How can a small protein grip a surface that mixes oily side chains, charged groups and the polar backbone of a strand? Each needs a different partner, and any polar group taken out of water needs its hydrogen bonds replaced. That is the problem a 91-residue minibinder faces on this target, a LysR family transcriptional regulator substrate-binding protein from Comamonadaceae.

Target sequence: MHQFSFEPLCNEELVLLVGAKHPLASRKRMRMVELHRREMILPSSRYTTRRMIDEAFAAAGATPIVRAESDSITAMLGMVRQSHLATIVSRHAVQGDSGFKIIALESPTPMRTPGLVRLKGAPVDPAQATLASIIREVTTAADFQPLQRNR

Starting binder: NKNYSKKELKEKIEFILEELPNQKKLKKKLDKLSKKELEEVLEIAEQGEKVSRNFKGEIDDKELEKAAKAAGIDPSDPKSKQLFLIFSKRN

The two are predicted to dock like this:
């Protein structure tokens, strides 16, 4: 990287999320192929998270039934809580919310490493500095635990 | 349409940043921003999503520059908003 820098922030995985009354609510893990023809609400195609979801389905040879797409995580989670739709979101997006059941995904496990990409030598932008400060404060080592890789 | 409420601006930023840990702390930090600050932060974050959508794989200068230009960002223009992305590398 000569013109740009990349600063990795963390590792995270996407998980299947359902409401507490969903037929899958008792599952702890599922293979991606088991989501074939299941009804889902997913992020709209403008988000890279949706691209990751689509790639995981393609790798598994599975096709969900996409009933809705959303640009709002709050709206998406609300529909999941109150319906039989499932979604796929970052585990971080739902941590500590008892209204949902989190189901680990396998074969593949959709995983990513968010990072900051910067153009070297660019002028200081106050809004960029604000965003970077927020991102770094939420990703400090003191505020998150090492990922468990031994399973 | 750029006439989002403060609540809507925060929700959009939170969606883009959903992969980060400590979401409660993130929401608290966003609550302290003015509407104008939220608009400016969202613009930067959305530019990152546009670049990420055009990115095809390995992180290198050519691929990042190509993805930035496809998203309407010219990294050679000193007046461009700086390319400051949350880019999620697949493992």
């Amino acid at each position: 990287m000569h013109q740009f820098s990349f600063e990795p922030l963390c590792n995270e995985e996407l998980v299947l999320l359902v409401g507490a009354k969903h037929p899958l609510a008792s599952r702890k893990r599922m293979r991606m192929v088991e989501l074939h023809r299941r009804e889902m609400i997913l992020p709209s195609s403008r988000y890279t998270t949706r691209r990751m979801i689509d790639e995981a389905f393609a790798a598994a040879g599975a096709t969900p039934i996409v009933r809705a797409e959303s640009d709002s995580i709050t709206a998406m989670l609300g529909m999941v809580r109150q319906s039989h739709l499932a979604t796929i979101v970052s585990r971080h997006a739902v941590q500590g919310d008892s209204g949902f059941k989190i189901i680990a995904l396998e074969s593949p496990t959709p995983m990513r490493t968010p990072g900051l990409v910067r153009l070297k030598g660019a002028p200081v932008d106050p809004a960029q500095a604000t965003l970077a400060s927020i991102i770094r404060e939420v990703t400090t080592a003191a505020d998150f635990q090492p990922l468990q890789r031994n399973r | 349409n750029k006439n989002y409420s403060k609540k809507e601006l925060k929700e959009k930023i939170e969606f883009i940043l959903e992969e980060l840990p400590n979401q409660k702390k993130l929401k608290k930090k966003l609550d302290k921003l003015s509407k104008k600050e939220l608009e400016e932060v969202l613009e930067i974050a959305e530019q990152g999503e546009k670049v990420s959508r055009n990115f095809k794989g390995e992180i290198d200068d050519k691929e990042l520059e190509k993805a930035a230009k496809a998203a309407g960002i010219d990294p050679s223009d000193p007046k461009s908003k700086q390319l400051f992305l949350i880019f999620s590398k697949r493992n």

All structures and binding changes here are computed, not measured. Each design is built from and compared with the reference, the best binder so far, and its substitutions carry forward only if it becomes the new reference. Substituted positions always belong to the binder.

Design 1. What do I59V and S88V do?

Result: Predicted binding is essentially unchanged. In a binder loop, the shorter Val59 keeps target Phe6 but loses Met1. On the binder's strand, Val88 exchanges serine's contact with target Arg112 for Phe6 and a backbone hydrogen bond to Thr113. These gains and losses may cancel.

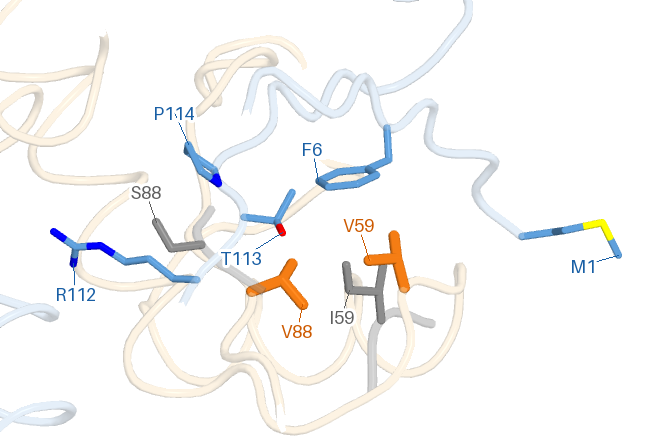
S88V and I59V near target Met1, Phe6, Arg112 and Thr113, with old side chains gray, new ones orange and target residues blue. Here and below, any dashes link polar atoms that lie close in one sampled model; some don't hold up in repeat predictions, and the text doesn't count them.

Design 2. What if I59V is paired with N91Q?

Result: The model predicts similar binding. Val59 again loses target Met1. At the binder's tail, Asn91 touches target Met111 and hydrogen-bonds to Thr113, whereas the longer glutamine finds no lasting partner. Those tail contacts appear dispensable.

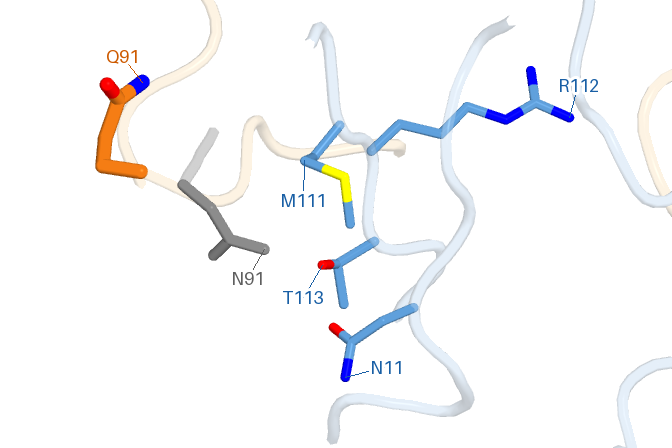
N91Q beside target Met111, Arg112 and Thr113.

Design 3. How do the loop substitutions P21I and P75V fare?

Result: Binding is predicted to hold level. Ile21 leaves the proline's target partners, His92 and Thr139, for the hydrophobic Ile135 and Val138. Val75 keeps target Phe4 but loses Leu119. The binder also repositions, bringing its Glu18 to target Arg46 and Tyr47.

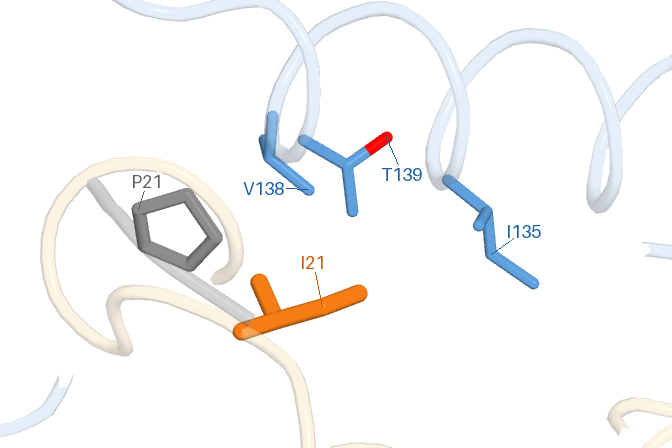
P21I near target Ile135, Val138 and Thr139, with the old binder overlaid on the new pose.

Design 4. What follows from adding positive charge with P21K and L26R?

Result: No clear change in binding is predicted. Lys21 retains the proline's contacts with target His92 and Thr139. In the binder's second helix, the long Arg26 lies against target Ile134 and Val138, which leucine only grazes. The binder again settles differently, pairing its Glu18 with target Arg46.

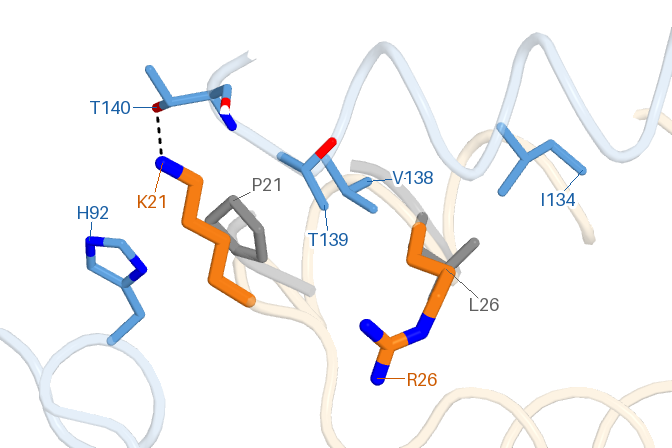
P21K and L26R near target His92, Ile134, Val138 and Thr139, with the old binder overlaid on the new pose.

Design 5. What is the effect of P78K with Q82L?

Result: The pair is predicted to improve binding, and this design becomes the reference. At the start of the binder's strand, Gln82 hydrogen-bonds to the backbone of target Leu119 and touches Ala122. Leu82 instead rests against Leu119, a good hydrophobic match, while its backbone bonds to target Gln128. Lys78 brushes the target loop around Lys120, where proline has no regular partner.

The binder also moves, its Phe15 and Glu18 engaging target Arg46. Designs 3 and 4 show similar movement without benefit, so that alone seems insufficient, and neither substitution can be credited separately.

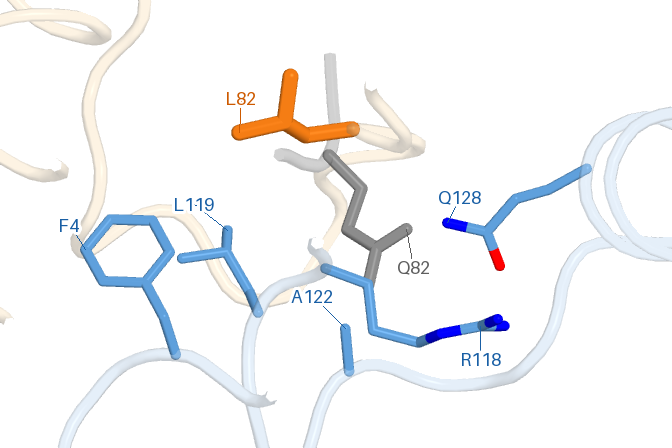
Q82L among target Leu119, Ala122 and Gln128.

Design 6. How does the binder respond to N54H and I59V?

Result: Predicted binding stays about the same. Position 54, in the third helix, has no persistent target partner as either residue. Val59 here keeps both target Met1 and Phe6, so the smaller branched side chain seems adequate.

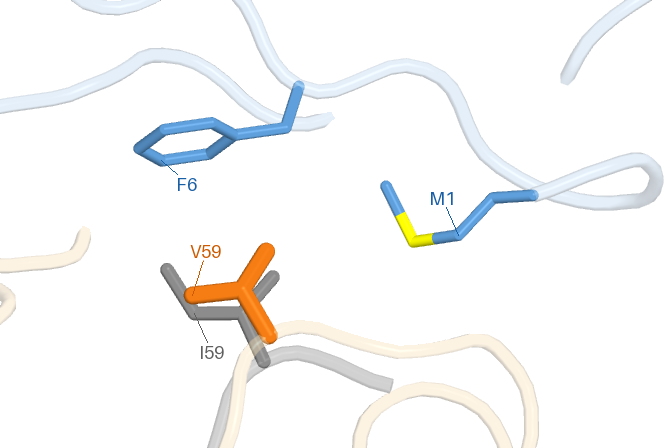
I59V beside target Met1 and Phe6.

Design 7. What happens with F15K and K81Y?

Result: Together they are predicted to improve binding, and both enter the reference. In the first helix, Phe15 leans on target Arg46. Lys15 instead donates a hydrogen bond to the backbone of target Asp71, although its charge sits close to the positive Arg46. In the loop before the strand, Tyr81 gives up lysine's salt bridge to target Asp125 and backbone bond to Gln128, and lies against Pro123 and Asp125.

Aromatic rings often sit well on proline, so the ring contact, the new hydrogen bond or both may explain the gain.

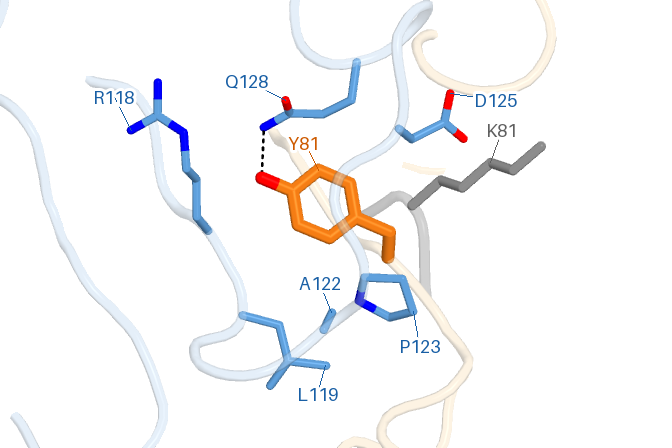
K81Y near target Pro123, Asp125 and Gln128.

Design 8. What do L82G and S88P do in the strand?

Result: Binding is predicted to be much the same. Gly82 loses leucine's side-chain contact with target Leu119 but preserves the bond between their backbones. Pro88 likewise retains serine's backbone bond to target Thr113, and adds contact with Phe6. Backbone pairing may matter more here than side chains, though the changes could offset each other.

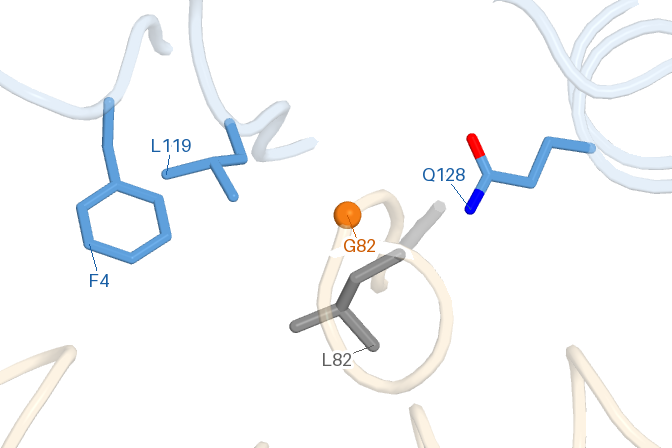
L82G near target Phe4, Leu119 and Gln128.

Design 9. What comes of K89R and R90H in the tail?

Result: The predicted effect on binding is neutral. Arg89, positive like lysine, maintains the salt bridge to target Glu55. His90, like the arginine it replaces, only skims target Thr113.

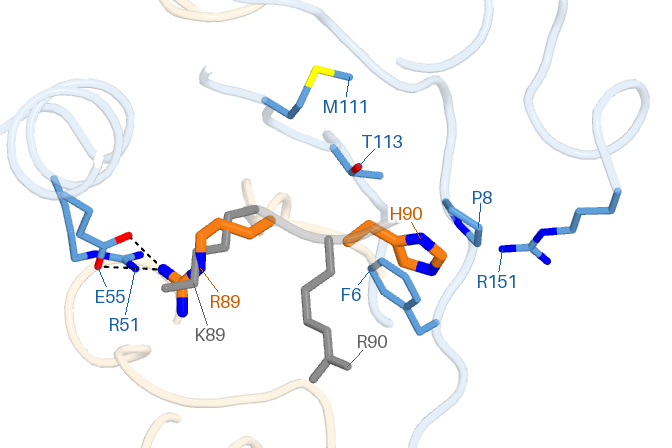
K89R and R90H near target Glu55, Met111 and Thr113.

Design 10. How does E18A with Y81W compare?

Result: This design is predicted to impair binding. From its loop, Glu18 forms a salt bridge with target Arg46 and hydrogen bonds with Tyr47 and the Ile73 backbone. Alanine's methyl group can make none of these. Trp81 leaves the tyrosine's target partners, Pro123 and Asp125, for Phe4, Leu119 and Gln128, and binder Lys15 loses its bond to target Asp71. The missing carboxylate is a plausible cause, but tryptophan may contribute.

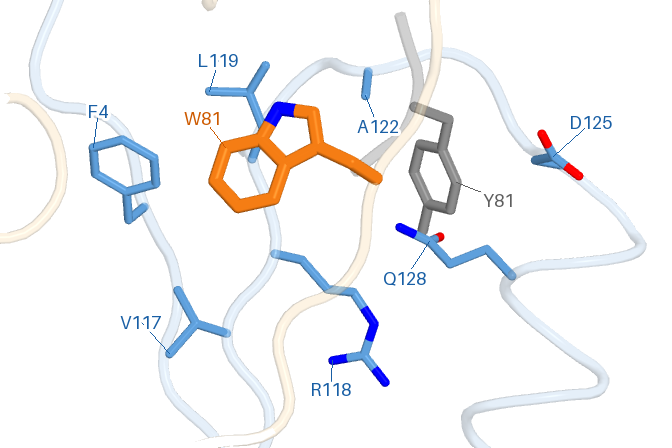
Y81W among target Phe4, Leu119, Asp125 and Gln128.

Design 11. What about K15P with L26Y?

Result: The combination is predicted to impair binding. Pro15 lacks lysine's hydrogen bond to target Asp71 and scarcely reaches Arg46. Proline also has no backbone NH, so it may disturb the first helix. Tyr26 meets target Ile134 more fully than leucine does. Position 15 is the likelier source of the loss, although it is not tested alone.

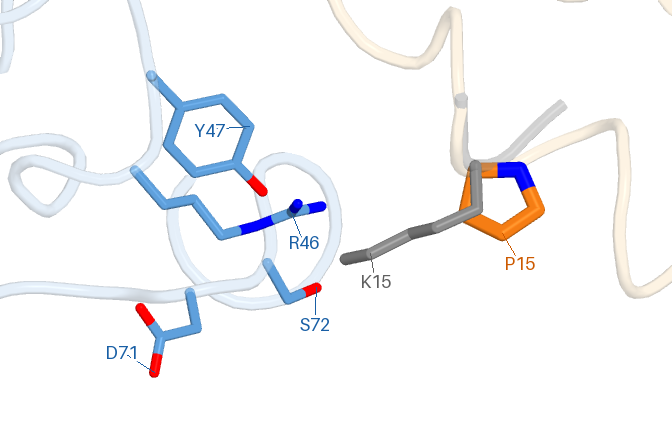
K15P near target Arg46, Tyr47 and Asp71.

Design 12. What happens when L20A and L83S replace two leucines?

Result: Predicted binding hardly moves. In its loop, Ala20 gives up most of leucine's contact with target Ile135 and Val138. On the strand, Leu83 nestles among target Leu116, Arg118, Gln128, Leu131 and Ala132, whereas Ser83 only hydrogen-bonds to Gln128. Binder Asn22 gains a backbone bond to target Val138, but the contacts do not fully explain why so much lost packing is tolerated.

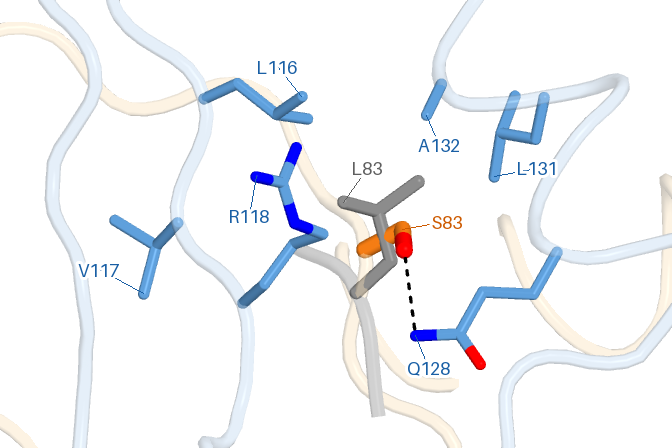
L83S among target Leu116, Arg118, Gln128, Leu131 and Ala132.

Design 13. Where do L64I and L82Q lead?

Result: The model puts binding level with the reference. In the fourth helix, Ile64 keeps target Phe4 and Val117 but loses Met1. The restored Gln82 preserves leucine's contact and backbone bond with target Leu119 and also touches Gln128. Leucine therefore seems unnecessary at position 82 in this setting.

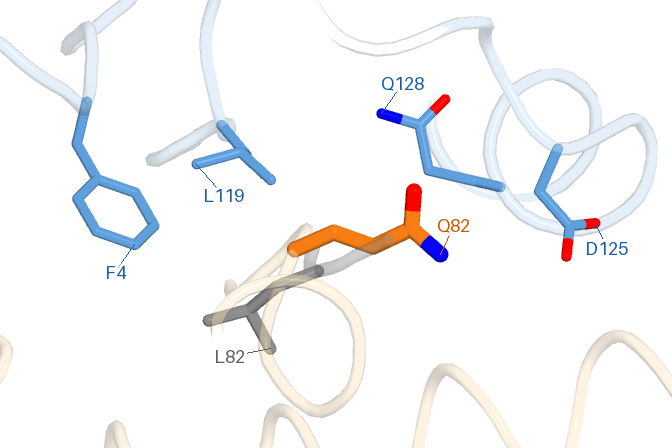
L82Q near target Phe4, Leu119 and Gln128.

Design 14. How do L83I and R90Q affect the interface?

Result: Little difference in binding is predicted. Ile83 leaves the leucine's pocket around target Leu116 and Leu131 to touch Val117 and pair with its backbone, which may compensate. In the tail, Gln90 is as marginal a partner for target Thr113 as arginine is.

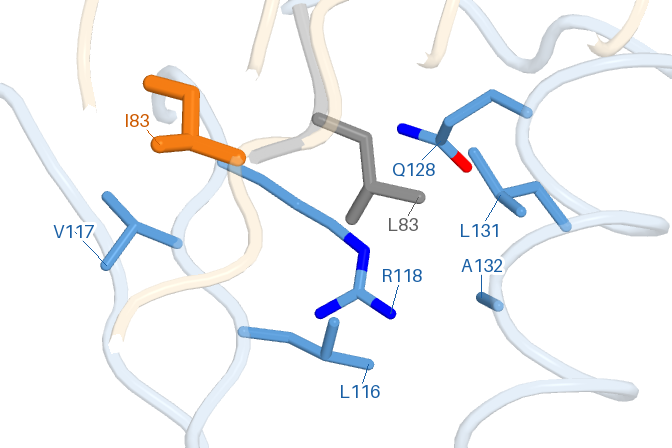
L83I near target Leu116, Val117 and Leu131.

Design 15. What is the outcome of E65N with L82F?

Result: Binding is expected to stay comparable. In the fourth helix, Asn65 hydrogen-bonds to target Gln3 and meets Phe4, both of which glutamate only brushes. Phe82 still touches target Leu119 but lacks leucine's backbone bond to it, and binder Glu18 loses its salt bridge to target Arg46. The trade appears even.

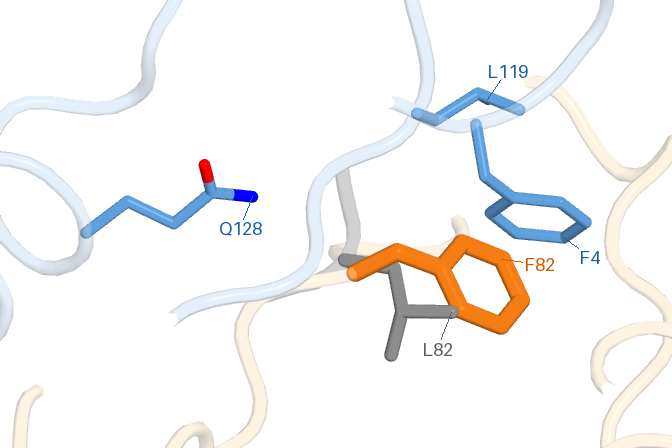
L82F beside target Phe4, Leu119 and Gln128.

Design 16. What do the substitutions E18K and D61P bring?

Result: They are predicted to impair binding. Lys18 still touches target Arg46 and Tyr47, but reversing the charge removes glutamate's salt bridge and hydrogen bonds. In the fourth helix, Asp61 accepts hydrogen bonds from the backbone of target His2, Gln3 and Phe4, which proline's side chain cannot do. Binder Lys15 also loses target Asp71. Two polar anchors go at once, and either or both could account for the decline.

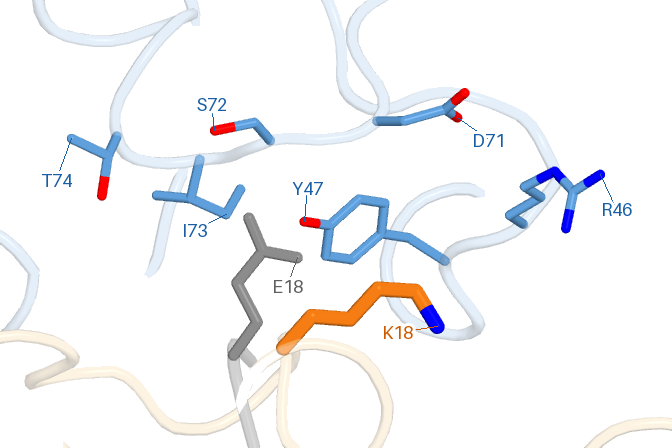
E18K near target Arg46, Tyr47 and Ile73.

Design 17. How do S88A and R90K perform?

Result: Predicted binding is steady. Ala88 keeps the strand's backbone bond to target Thr113, which needs no serine hydroxyl. Lys90 swaps arginine's glancing contact with Thr113 for one with target Asn11, to no evident advantage.

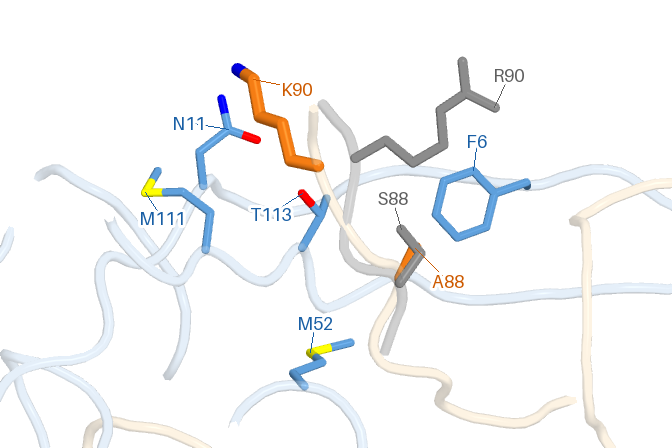
S88A and R90K near target Phe6, Asn11 and Thr113.

Design 18. What follows from I44S and F84M?

Result: Binding is predicted to be about equal to that of the reference. In the third helix, Ile44 lies against target Ala127, Gln128 and Leu131, contacts the small, polar serine largely forfeits. Met84 keeps the backbone bond to target Val117 but loses phenylalanine's side-chain contact. The contacts do not explain why these losses cost so little.

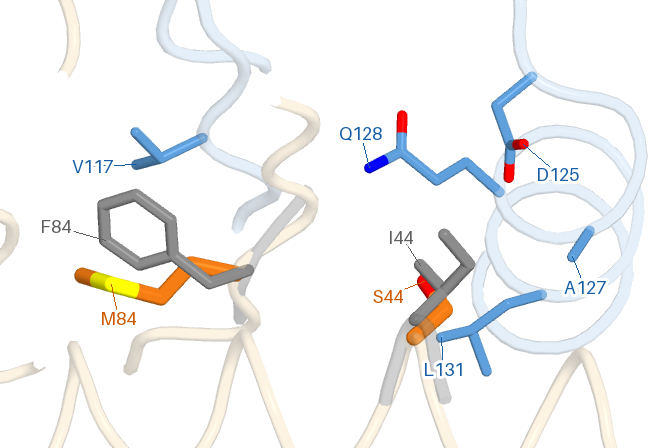
F84M and I44S near target Val117, Ala127, Gln128 and Leu131.

The best binder overall is design 7, which carries F15K, P78K, K81Y and Q82L. Together these are predicted to improve binding greatly over the start, and the interface is modelled with confidence.

Final binder: NKNYSKKELKEKIEKILEELPNQKKLKKKLDKLSKKELEEVLEIAEQGEKVSRNFKGEIDDKELEKAAKAAGIDPSDKKSYLLFLIFSKRN

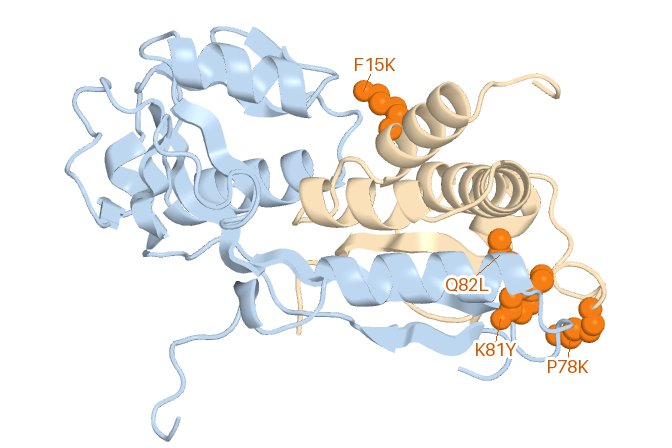
The whole final complex, with the target pale blue, the binder pale orange and side chains that differ from the start as orange spheres.

The predictions favor a binder that pairs a strand with the target's own and adds polar anchors nearby. Binder residues 82, 84, 86 and 88 bond through their backbones to target Leu119, Val117, Gly115 and Thr113, a pairing offset by one residue from the start. Positions 82 and 88 accept varied side chains. Hydrophobic contacts surround the strand, with binder Ile44 and Leu83 against target Leu131, and binder Ile59 and Leu64 against target Phe6 and Phe4 respectively, though each tolerates the replacements tried. The substitutions in the tail make little difference.

The clearest preferences, all inferred from paired substitutions, are for a carboxylate at binder position 18 facing target Arg46, Tyr47 and Ile73, and another at 61 facing the backbone of the target's first residues. At 18 the hydrogen bonds may matter more than the salt bridge, which designs 8 and 15 lose without predicted cost. The predictions also favor tyrosine at 81, against target Pro123, and a hydrogen-bond donor such as lysine at 15, whose bond to target Asp71 disappears in every design predicted to impair binding. They argue against removing or reversing the charge at 18 and against proline at helical positions 15 and 61, and they leave tryptophan at 81 in doubt.